Client: What is the target, and where does the binder sit on it?

Consultant: It is a SecDF P1 head subdomain domain-containing protein from Bacteroidales, possibly just one domain of it. The site lies mainly along a helix near the end of the chain, where charged and hydrophobic side chains sit together.

Client: The target sequence is: MKISTILFFCLLMTACMQTKSFHRTNGWYYVTSQTTDSLSQTPFLTVMDFDSLRLETDAFGHSVITGVFLQDKLPIWREATTKSVGKYIAFVFNDTVITAPQVNSPIESGCFQISNPHGYDLERIFRELQKEIDISRFGN

The starting design, a helical minibinder of 63 residues, is: MSREEEYMRVLEDLLAYARENPSDDEAWDALDEVLELLMAAKKKGSEEYAEAAIAIRDRILSQ

Predicted structure:
Amino acid sequence: MKISTILFFCLLMTACMQTKSFHRTNGWYYVTSQTTDSLSQTPFLTVMDFDSLRLETDAFGHSVITGVFLQDKLPIWREATTKSVGKYIAFVFNDTVITAPQVNSPIESGCFQISNPHGYDLERIFRELQKEIDISRFGN
Amino acid sequence: MSREEEYMRVLEDLLAYARENPSDDEAWDALDEVLELLMAAKKKGSEEYAEAAIAIRDRILSQ
């Protein structure tokens, strides 16, 4: 009886510890704390909402990804950035926060920038994002 | 299974593999080539392009 109870507890603890982490869809998230380690459960826009991406170099020689949302997604981007003034939004790629800029004002254009403050392989990230977009467009 | 569903399966298989092996440049290059072949297969209706794409997917997944 005790052995069965202990085994049952171990199985429950093992099952809980073996529960797969939720994989986040690549996209833009609200930051829900004073730090960038607490994100909204769902993105407010995803990579499927991007119209185009470019890999560019900023004025200091650092790589950045610039992008444009699909035209019909501009109201969502505008609303999200308006709600986030004085807070942060985060771009998540493969369950990793790549960048989490502070929003200083609502963003009226459909343009966004993914900077690389933590030194990830942005060229690889760009390539993978472009493939996600291209595959999404193929299915349509 | 429709032709389009089969093409999406091929793309998804390669994408899943490449994401699990992100430093495998050959897998990412294969995904590019397969996407182009399947676009051609869809546009022209040619089984030759689809067969080439499937062969590439199978080669990458078997490495």

Consultant: All the structures and outcomes here are computed predictions rather than measurements, so real binding may differ.

Client: Binder Asp32 forms a salt bridge with target Lys131, and binder Leu35 rests against target Asp134 and Phe138. Can you tell me whether D32Y with L35H damages the interface?

Consultant: Yes, predicted binding suffers badly. The mutant has no reliable placement on the target. Losing both a charge pair and hydrophobic cover for target Phe138 may be responsible.

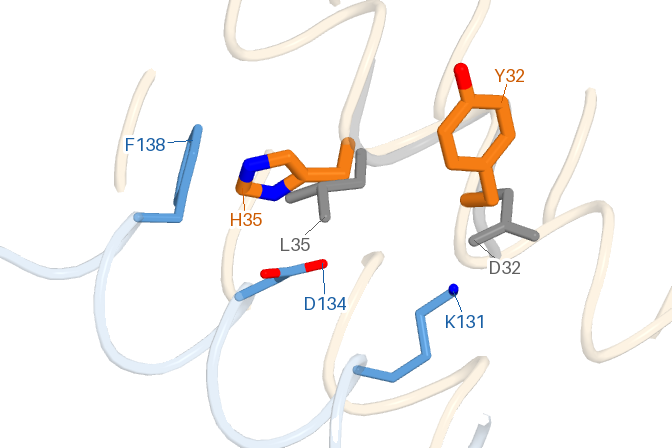
L35H and D32Y, overlaid on the earlier pose near target Lys131, Asp134 and Phe138, with old side chains gray, new ones orange and target residues blue. Here and below, any dashes link polar atoms that lie close in one sampled model; the discussion ignores those that don't recur across predictions.

Client: Binder Leu15 touches target Ile135, and binder Leu35 meets target Asp134 and Phe138. Is binding better after L15F with L35R, or not?

Consultant: It's predicted to be worse. No dependable pose emerges. Arginine may be a poor neighbor for the target's Phe138 ring, but the pair doesn't show which mutation is at fault.

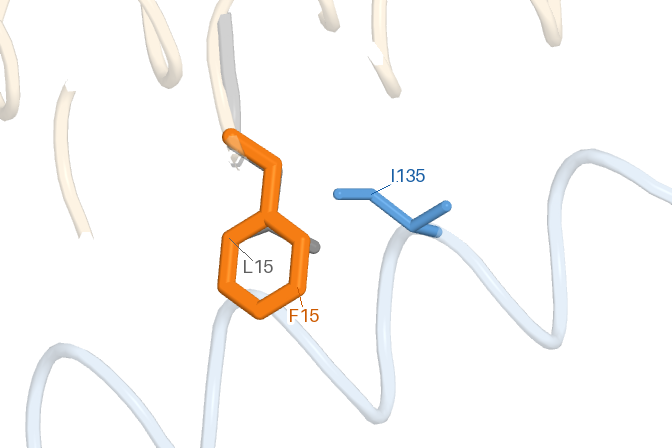
L15F, overlaid on the earlier pose beside target Ile135.

Client: Binder Met8 contacts target Phe138 and Gly139, binder Asp32 pairs with target Lys131, and binder Glu36 has no regular partner. Does the M8R, D32E, E36I mutant outperform the running best?

Consultant: No, it is expected to underperform. Its position is too uncertain to read contacts from. D32E preserves the charge, so I suspect arginine in a hydrophobic patch, though any of the mutations could contribute.

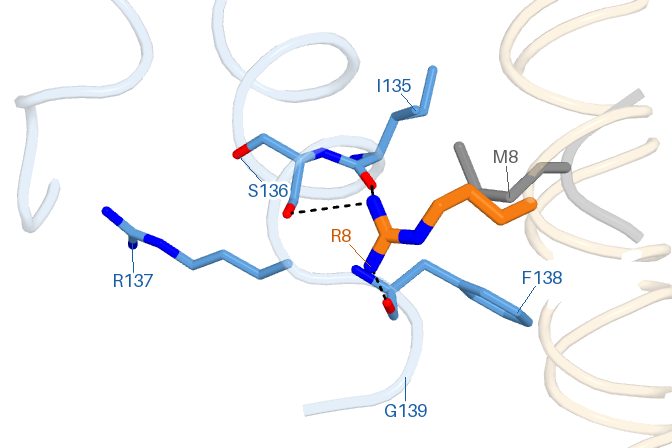
M8R near target Ile135, Phe138 and Gly139.

Client: Binder Tyr7 and Leu11 both lean on target Phe138. Do Y7I and L11Y, plus D32Y at the salt bridge to target Lys131, do anything to binding at all?

Consultant: Yes, they weaken it in the prediction, and the binder finds no convincing position. Reshaping the pocket around target Phe138 while removing a charge pair probably disturbs the fit.

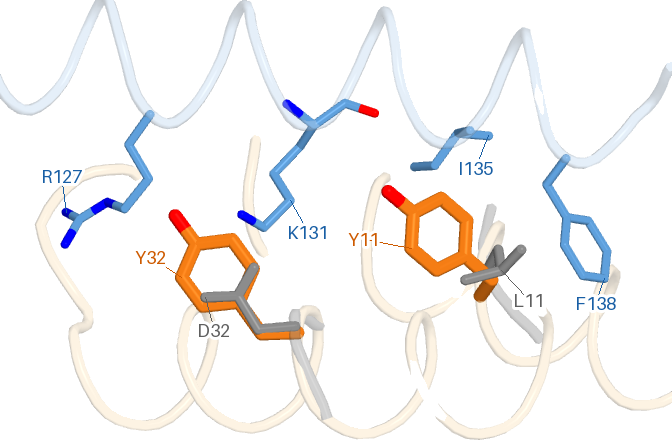
D32Y and L11Y, overlaid on the earlier pose near target Arg127, Lys131, Ile135 and Phe138.

Client: Binder Met8 meets target Phe138 and Gly139, binder Leu15 meets target Ile135, and binder Asp25 pairs with target Arg127. Could you assess whether M8H, L15W and D25W make a better or a worse binder?

Consultant: A worse one, as modelled, so the starting design remains the running best. The new contacts can't be established, but the tryptophans may be too bulky, and neither can form a salt bridge.

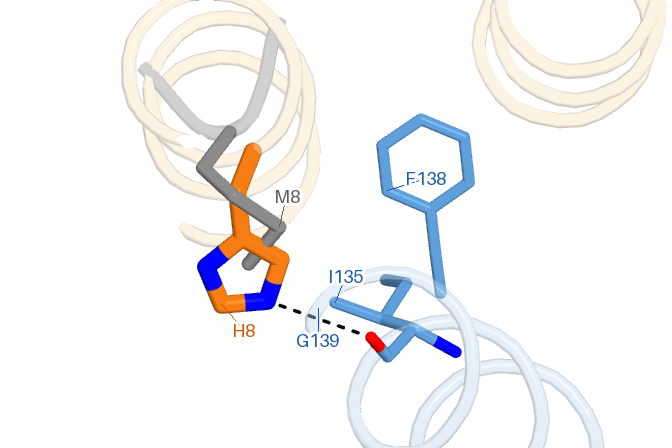
M8H beside target Ile135, Phe138 and Gly139.

Client: Binder Glu4 and Glu12 make no lasting contact with the target. Would you be able to tell me whether E4Q with E12L damages the interface?

Consultant: No, it is predicted to benefit binding, and this mutant becomes the running best. Binder Gln4 hydrogen-bonds to the backbone of target Phe138, binder Leu12 grazes target Ile135, and binder Arg19 gains a hydrogen bond to target Asn94. Glutamine can donate a hydrogen bond where glutamate cannot, and leucine extends the hydrophobic face; either could help.

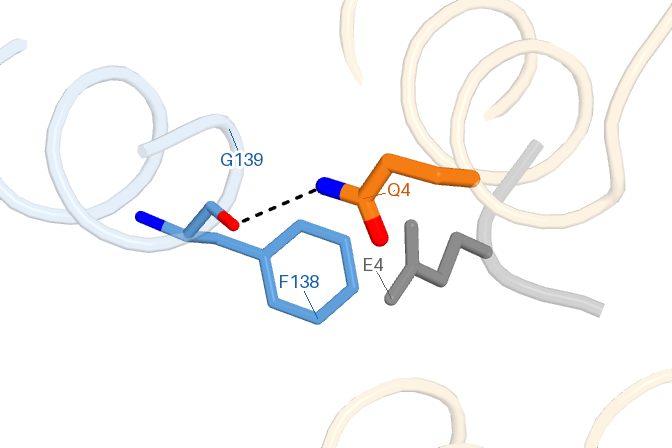
E4Q beside target Phe138 and Gly139.

Client: Binder Leu15 still rests on target Ile135. Is binding better after L15F alone, or not?

Consultant: Better, yes, by prediction, and the mutation is carried forward. Binder Phe15 keeps target Ile135 and reaches target Glu128 and Glu132. Binder Arg19 gains a salt bridge to target Glu128, while binder Leu11 loses target Ile135. The broader ring probably covers more of the helix. This points to L35R as the earlier problem, although the surrounding sequence now differs.

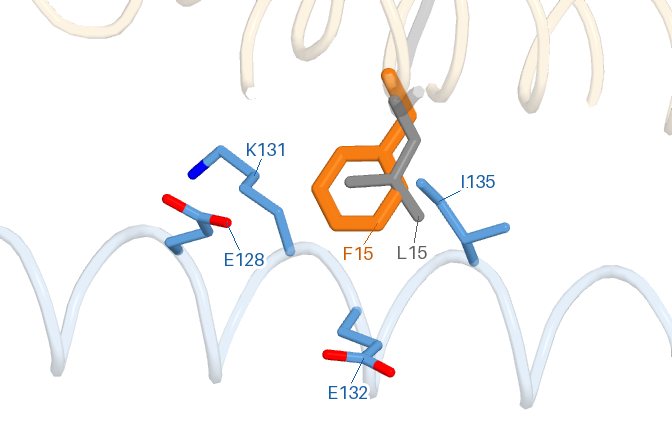
L15F among target Glu128, Lys131, Glu132 and Ile135.

Client: Binder Lys44 has no consistent target contact. Is it correct to say that the K44D mutant outperforms the running best?

Consultant: Incorrect; computed performance is on par, and the mutation is set aside. Binder Asp44 finds no partner either, which may explain why reversing the charge matters little. Binder Arg19 loses its links to target Phe22, Asn94 and Glu128, suggesting those are dispensable.

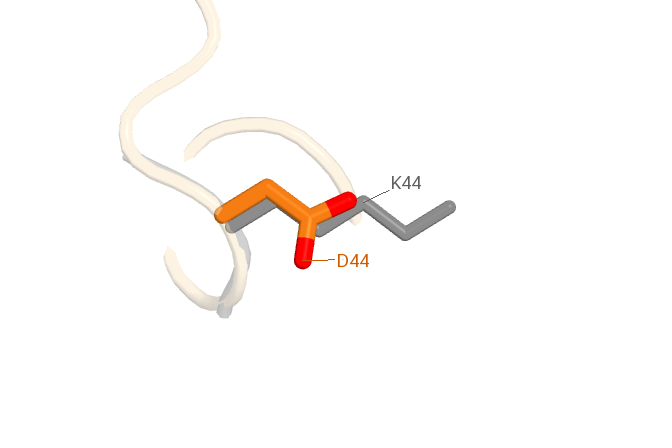
K44D, with no target residue close enough to draw.

Client: Binder Glu20 touches target Lys20, while binder Lys42 lies against target Phe138 and hydrogen-bonds to its backbone. Does E20S with K42F do anything to binding?

Consultant: Yes, it greatly weakens predicted binding, leaving no trustworthy pose. A phenylalanine side chain cannot supply lysine's hydrogen bond, a plausible cause, though E20S may share the blame.

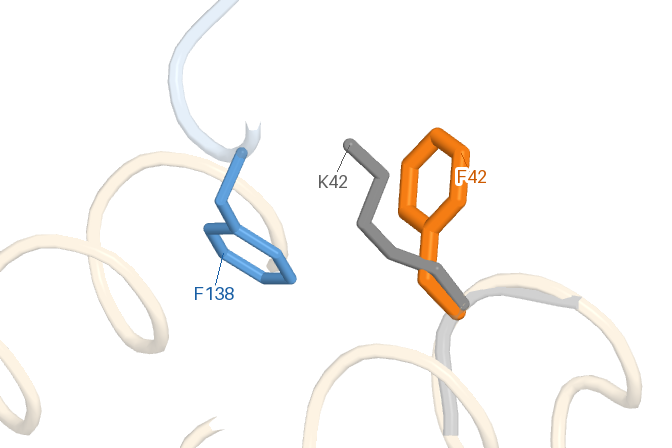
K42F, overlaid on the earlier pose beside target Phe138.

Client: Binder Leu31 sits against target Lys131 and Ile135; binder Val34 and Lys44 have no stable target contacts. Could I trouble you to assess whether L31F, V34A and K44D make a better or a worse binder?

Consultant: A better binder, as modelled, and all three join the running best. Binder Phe31 keeps the same partners, and binder Met8 and Leu12 settle onto target Ile135. Binder Met8 loses target Gly139, binder Arg19 loses target Phe22, and binder Asp32 approaches the like-charged target Asp134. The larger ring, perhaps accommodated by the smaller alanine, may improve the packing, but this mutant doesn't isolate it.

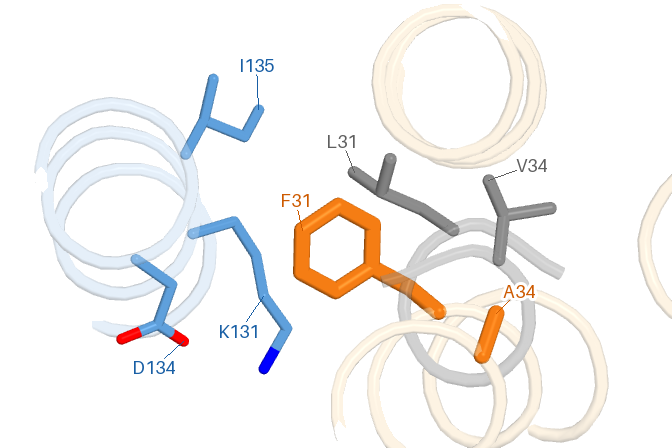
L31F and V34A near target Lys131, Asp134 and Ile135.

Client: Binder Glu6 doesn't regularly touch the target. Can you tell me whether E6R damages the interface?

Consultant: No, binding is expected to hold, and the running best stays. Binder Arg6 makes no lasting contact either, so the charge here probably matters little.

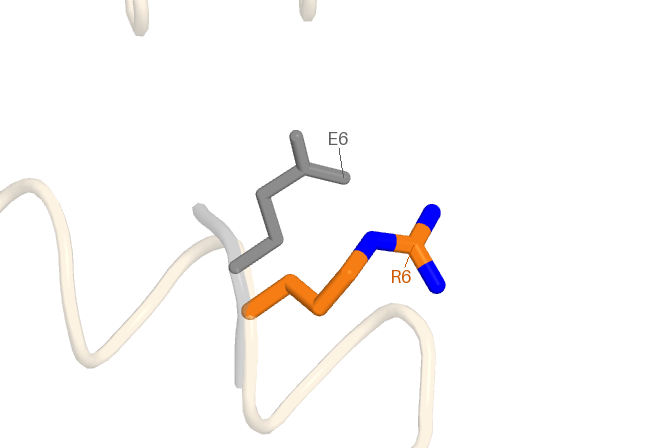
E6R, with no target residue within drawing range.

Client: Binder Trp28 lies across target Arg127, Glu128 and Lys131. Is binding better after W28F, or not?

Consultant: Not better; it's about unchanged in the prediction, so tryptophan stays. Binder Phe28 keeps those partners and adds target Arg124, which gains backbone hydrogen bonds with binder Ala18 and Pro22 but stops packing against that proline. Binder Asp25 loses its salt bridge to target Arg127. The gains and losses may cancel.

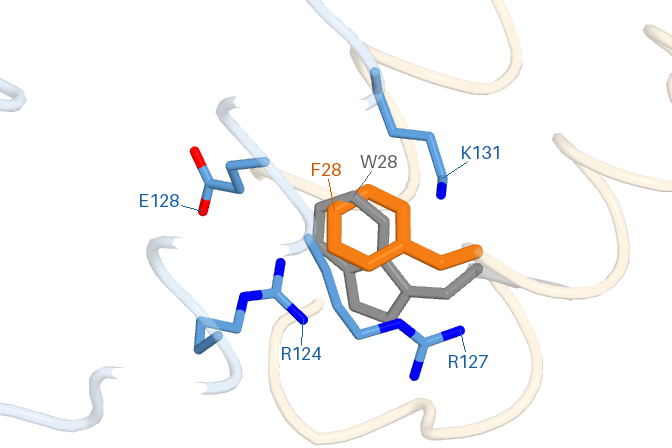
W28F near target Arg124, Arg127, Glu128 and Lys131, with the old binder overlaid on the new pose.

Client: Binder Gln4 bonds to the backbone of target Phe138. Binder Phe15 and Phe31 both contact target Lys131 and Ile135, and the former also meets target Glu132. Is it correct that reverting them with Q4E, F15L and F31L outperforms the running best?

Consultant: Incorrect; it is predicted to underperform by a wide margin. Binder Glu4 loses the hydrogen bond, and both restored leucines touch only target Ile135, which binder Leu12 loses. Together, the amide and the rings appear to supply much of the grip.

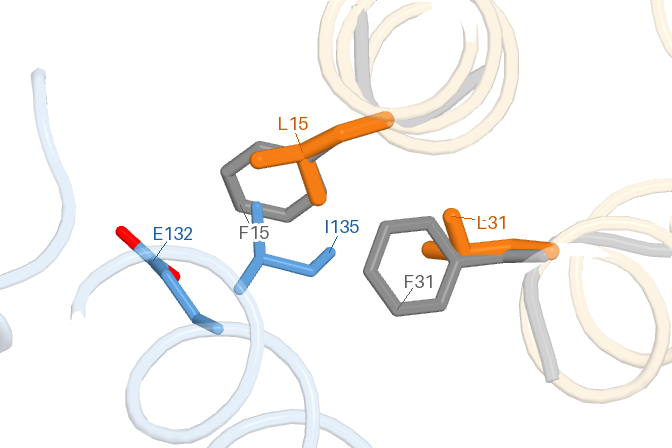
F15L and F31L near target Glu132 and Ile135, with the old binder overlaid on the new pose.

Client: Binder Gln4 and Leu11 engage target Phe138, and binder Phe31 covers target Lys131 and Ile135. Do Q4R, L11V and F31L affect binding at all?

Consultant: Yes, they weaken modelled binding. Binder Arg4 only brushes target Asn140, and binder Leu31 keeps just target Lys131. Binder Val11 touches target Ile135 and Phe138, but binder Met8 and Leu12 slip off that isoleucine. The lost hydrogen bond and thinner packing are likely reasons.

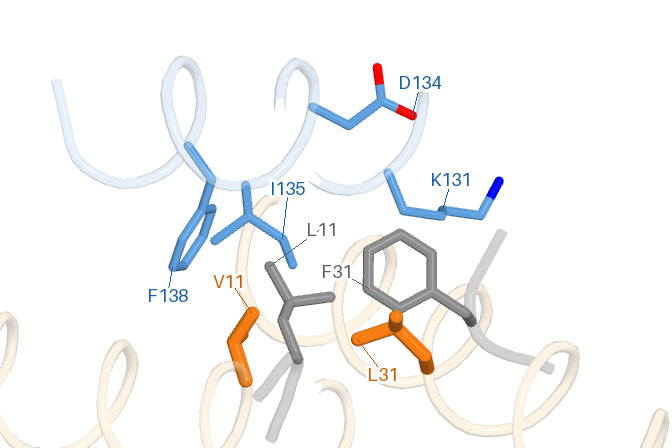
F31L and L11V near target Lys131, Asp134, Ile135 and Phe138.

Client: Binder Ala18, Ala27 and Tyr49 have no persistent target contacts. Could you assess whether A18V, A27G and Y49A make a better or a worse binder?

Consultant: A better binder, by prediction, and this becomes the running best. None of the new residues consistently touches the target, so their contacts don't explain the gain. A shift in how the binder's helices fit together is one possibility.

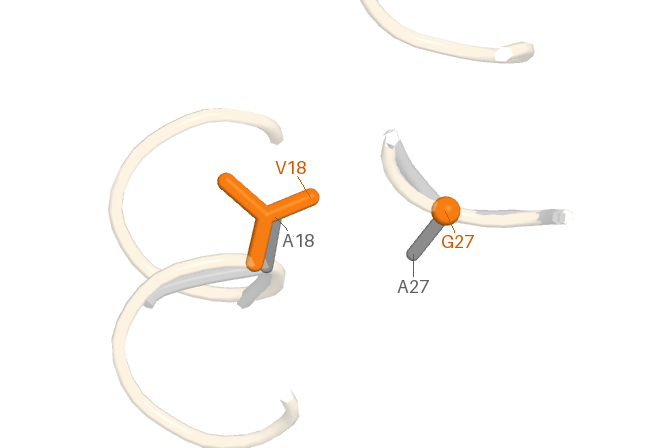
A18V and A27G, with the old binder overlaid on the new pose and no target residue close enough to draw.

Client: Binder Gln4 still bonds to target Phe138, and binder Phe31 still meets target Lys131 and Ile135. Would you tell me whether just Q4R and F31L damage the interface?

Consultant: Yes, binding is expected to suffer. Binder Arg4 has no regular partner, and binder Leu31 and Leu12 lose target Ile135, although binder Leu11 gains it. Binder Arg19 also loses its salt bridge to target Glu128. The decline appears without L11V, suggesting that binder Gln4, Phe31 or both matter.

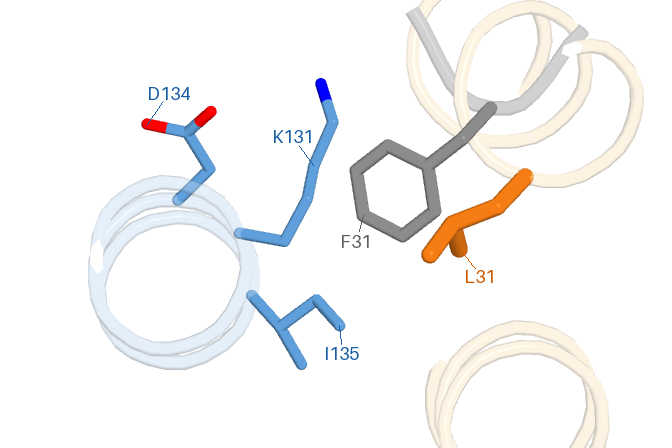
F31L beside target Lys131, Asp134 and Ile135.

Client: Binder Glu5 touches target Phe8, binder Phe15 spans target Glu128, Lys131 and Ile135, and binder Asp32 pairs with that lysine near target Asp134. Is binding better after E5D, F15N and D32S, or not?

Consultant: It's far worse in the prediction. Binder Asp5 and Ser32 lose hold of the target. Binder Asn15 hydrogen-bonds to target Lys131 and still touches target Ile135, but a small polar group probably replaces the ring poorly. The missing salt bridge could matter too.

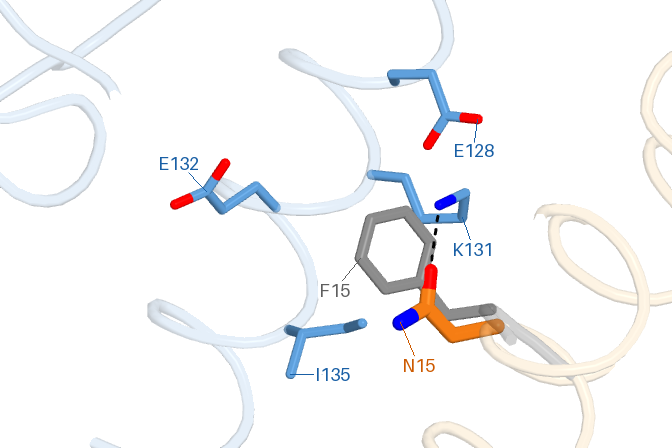
F15N among target Glu128, Lys131, Glu132 and Ile135.

Client: Which design is best overall?

Consultant: The one carrying E4Q, E12L, L15F, A18V, A27G, L31F, V34A, K44D and Y49A. It is predicted to bind far better than the start, with a confidently modelled interface. Its sequence is: MSRQEEYMRVLLDLFAYVRENPSDDEGWDAFDEALELLMAAKKDGSEEAAEAAIAIRDRILSQ

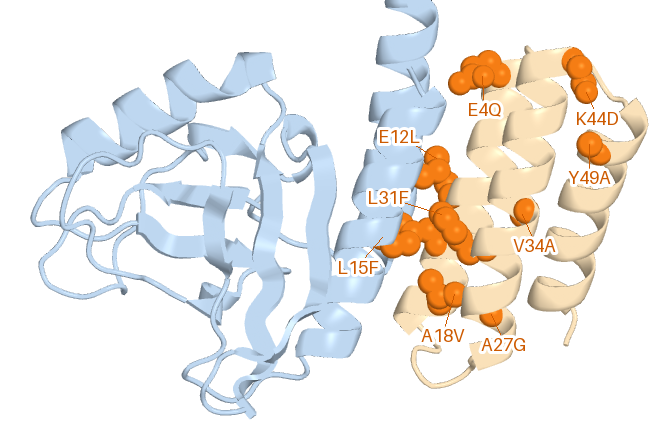
The whole final complex, with the target pale blue, the binder pale orange and side chains that differ from the start as orange spheres.

Client: What does this target want from a binder?

Consultant: The predictions favor hydrophobic cover for target Phe138 and Ile135. Binder Tyr7, Met8, Leu11, Leu35, Leu38 and Met39 surround the phenylalanine, while binder Gln4 and Lys42 hydrogen-bond to its backbone. Binder Met8, Leu12, Phe15 and Phe31 cover the isoleucine, with phenylalanine preferred over leucine at position 15 and probably at 31.

Along the charged stretch, they favor an aromatic ring at binder position 28, either tryptophan or phenylalanine. The best design also pairs binder Arg19, Asp25 and Asp32 with target Glu128, Arg127 and Lys131 respectively, though the first two bridges can disappear with little computed cost. Binder positions 6 and 44 tolerate charge reversal.

The predictions lean against charged or polar replacements at binder positions 8, 15 and 35, and against giving up binder Gln4, Asp32 or Lys42. Those warnings come from combined mutations, so each is less certain than the general preference for keeping the hydrophobic patch covered and its bordering polar groups paired.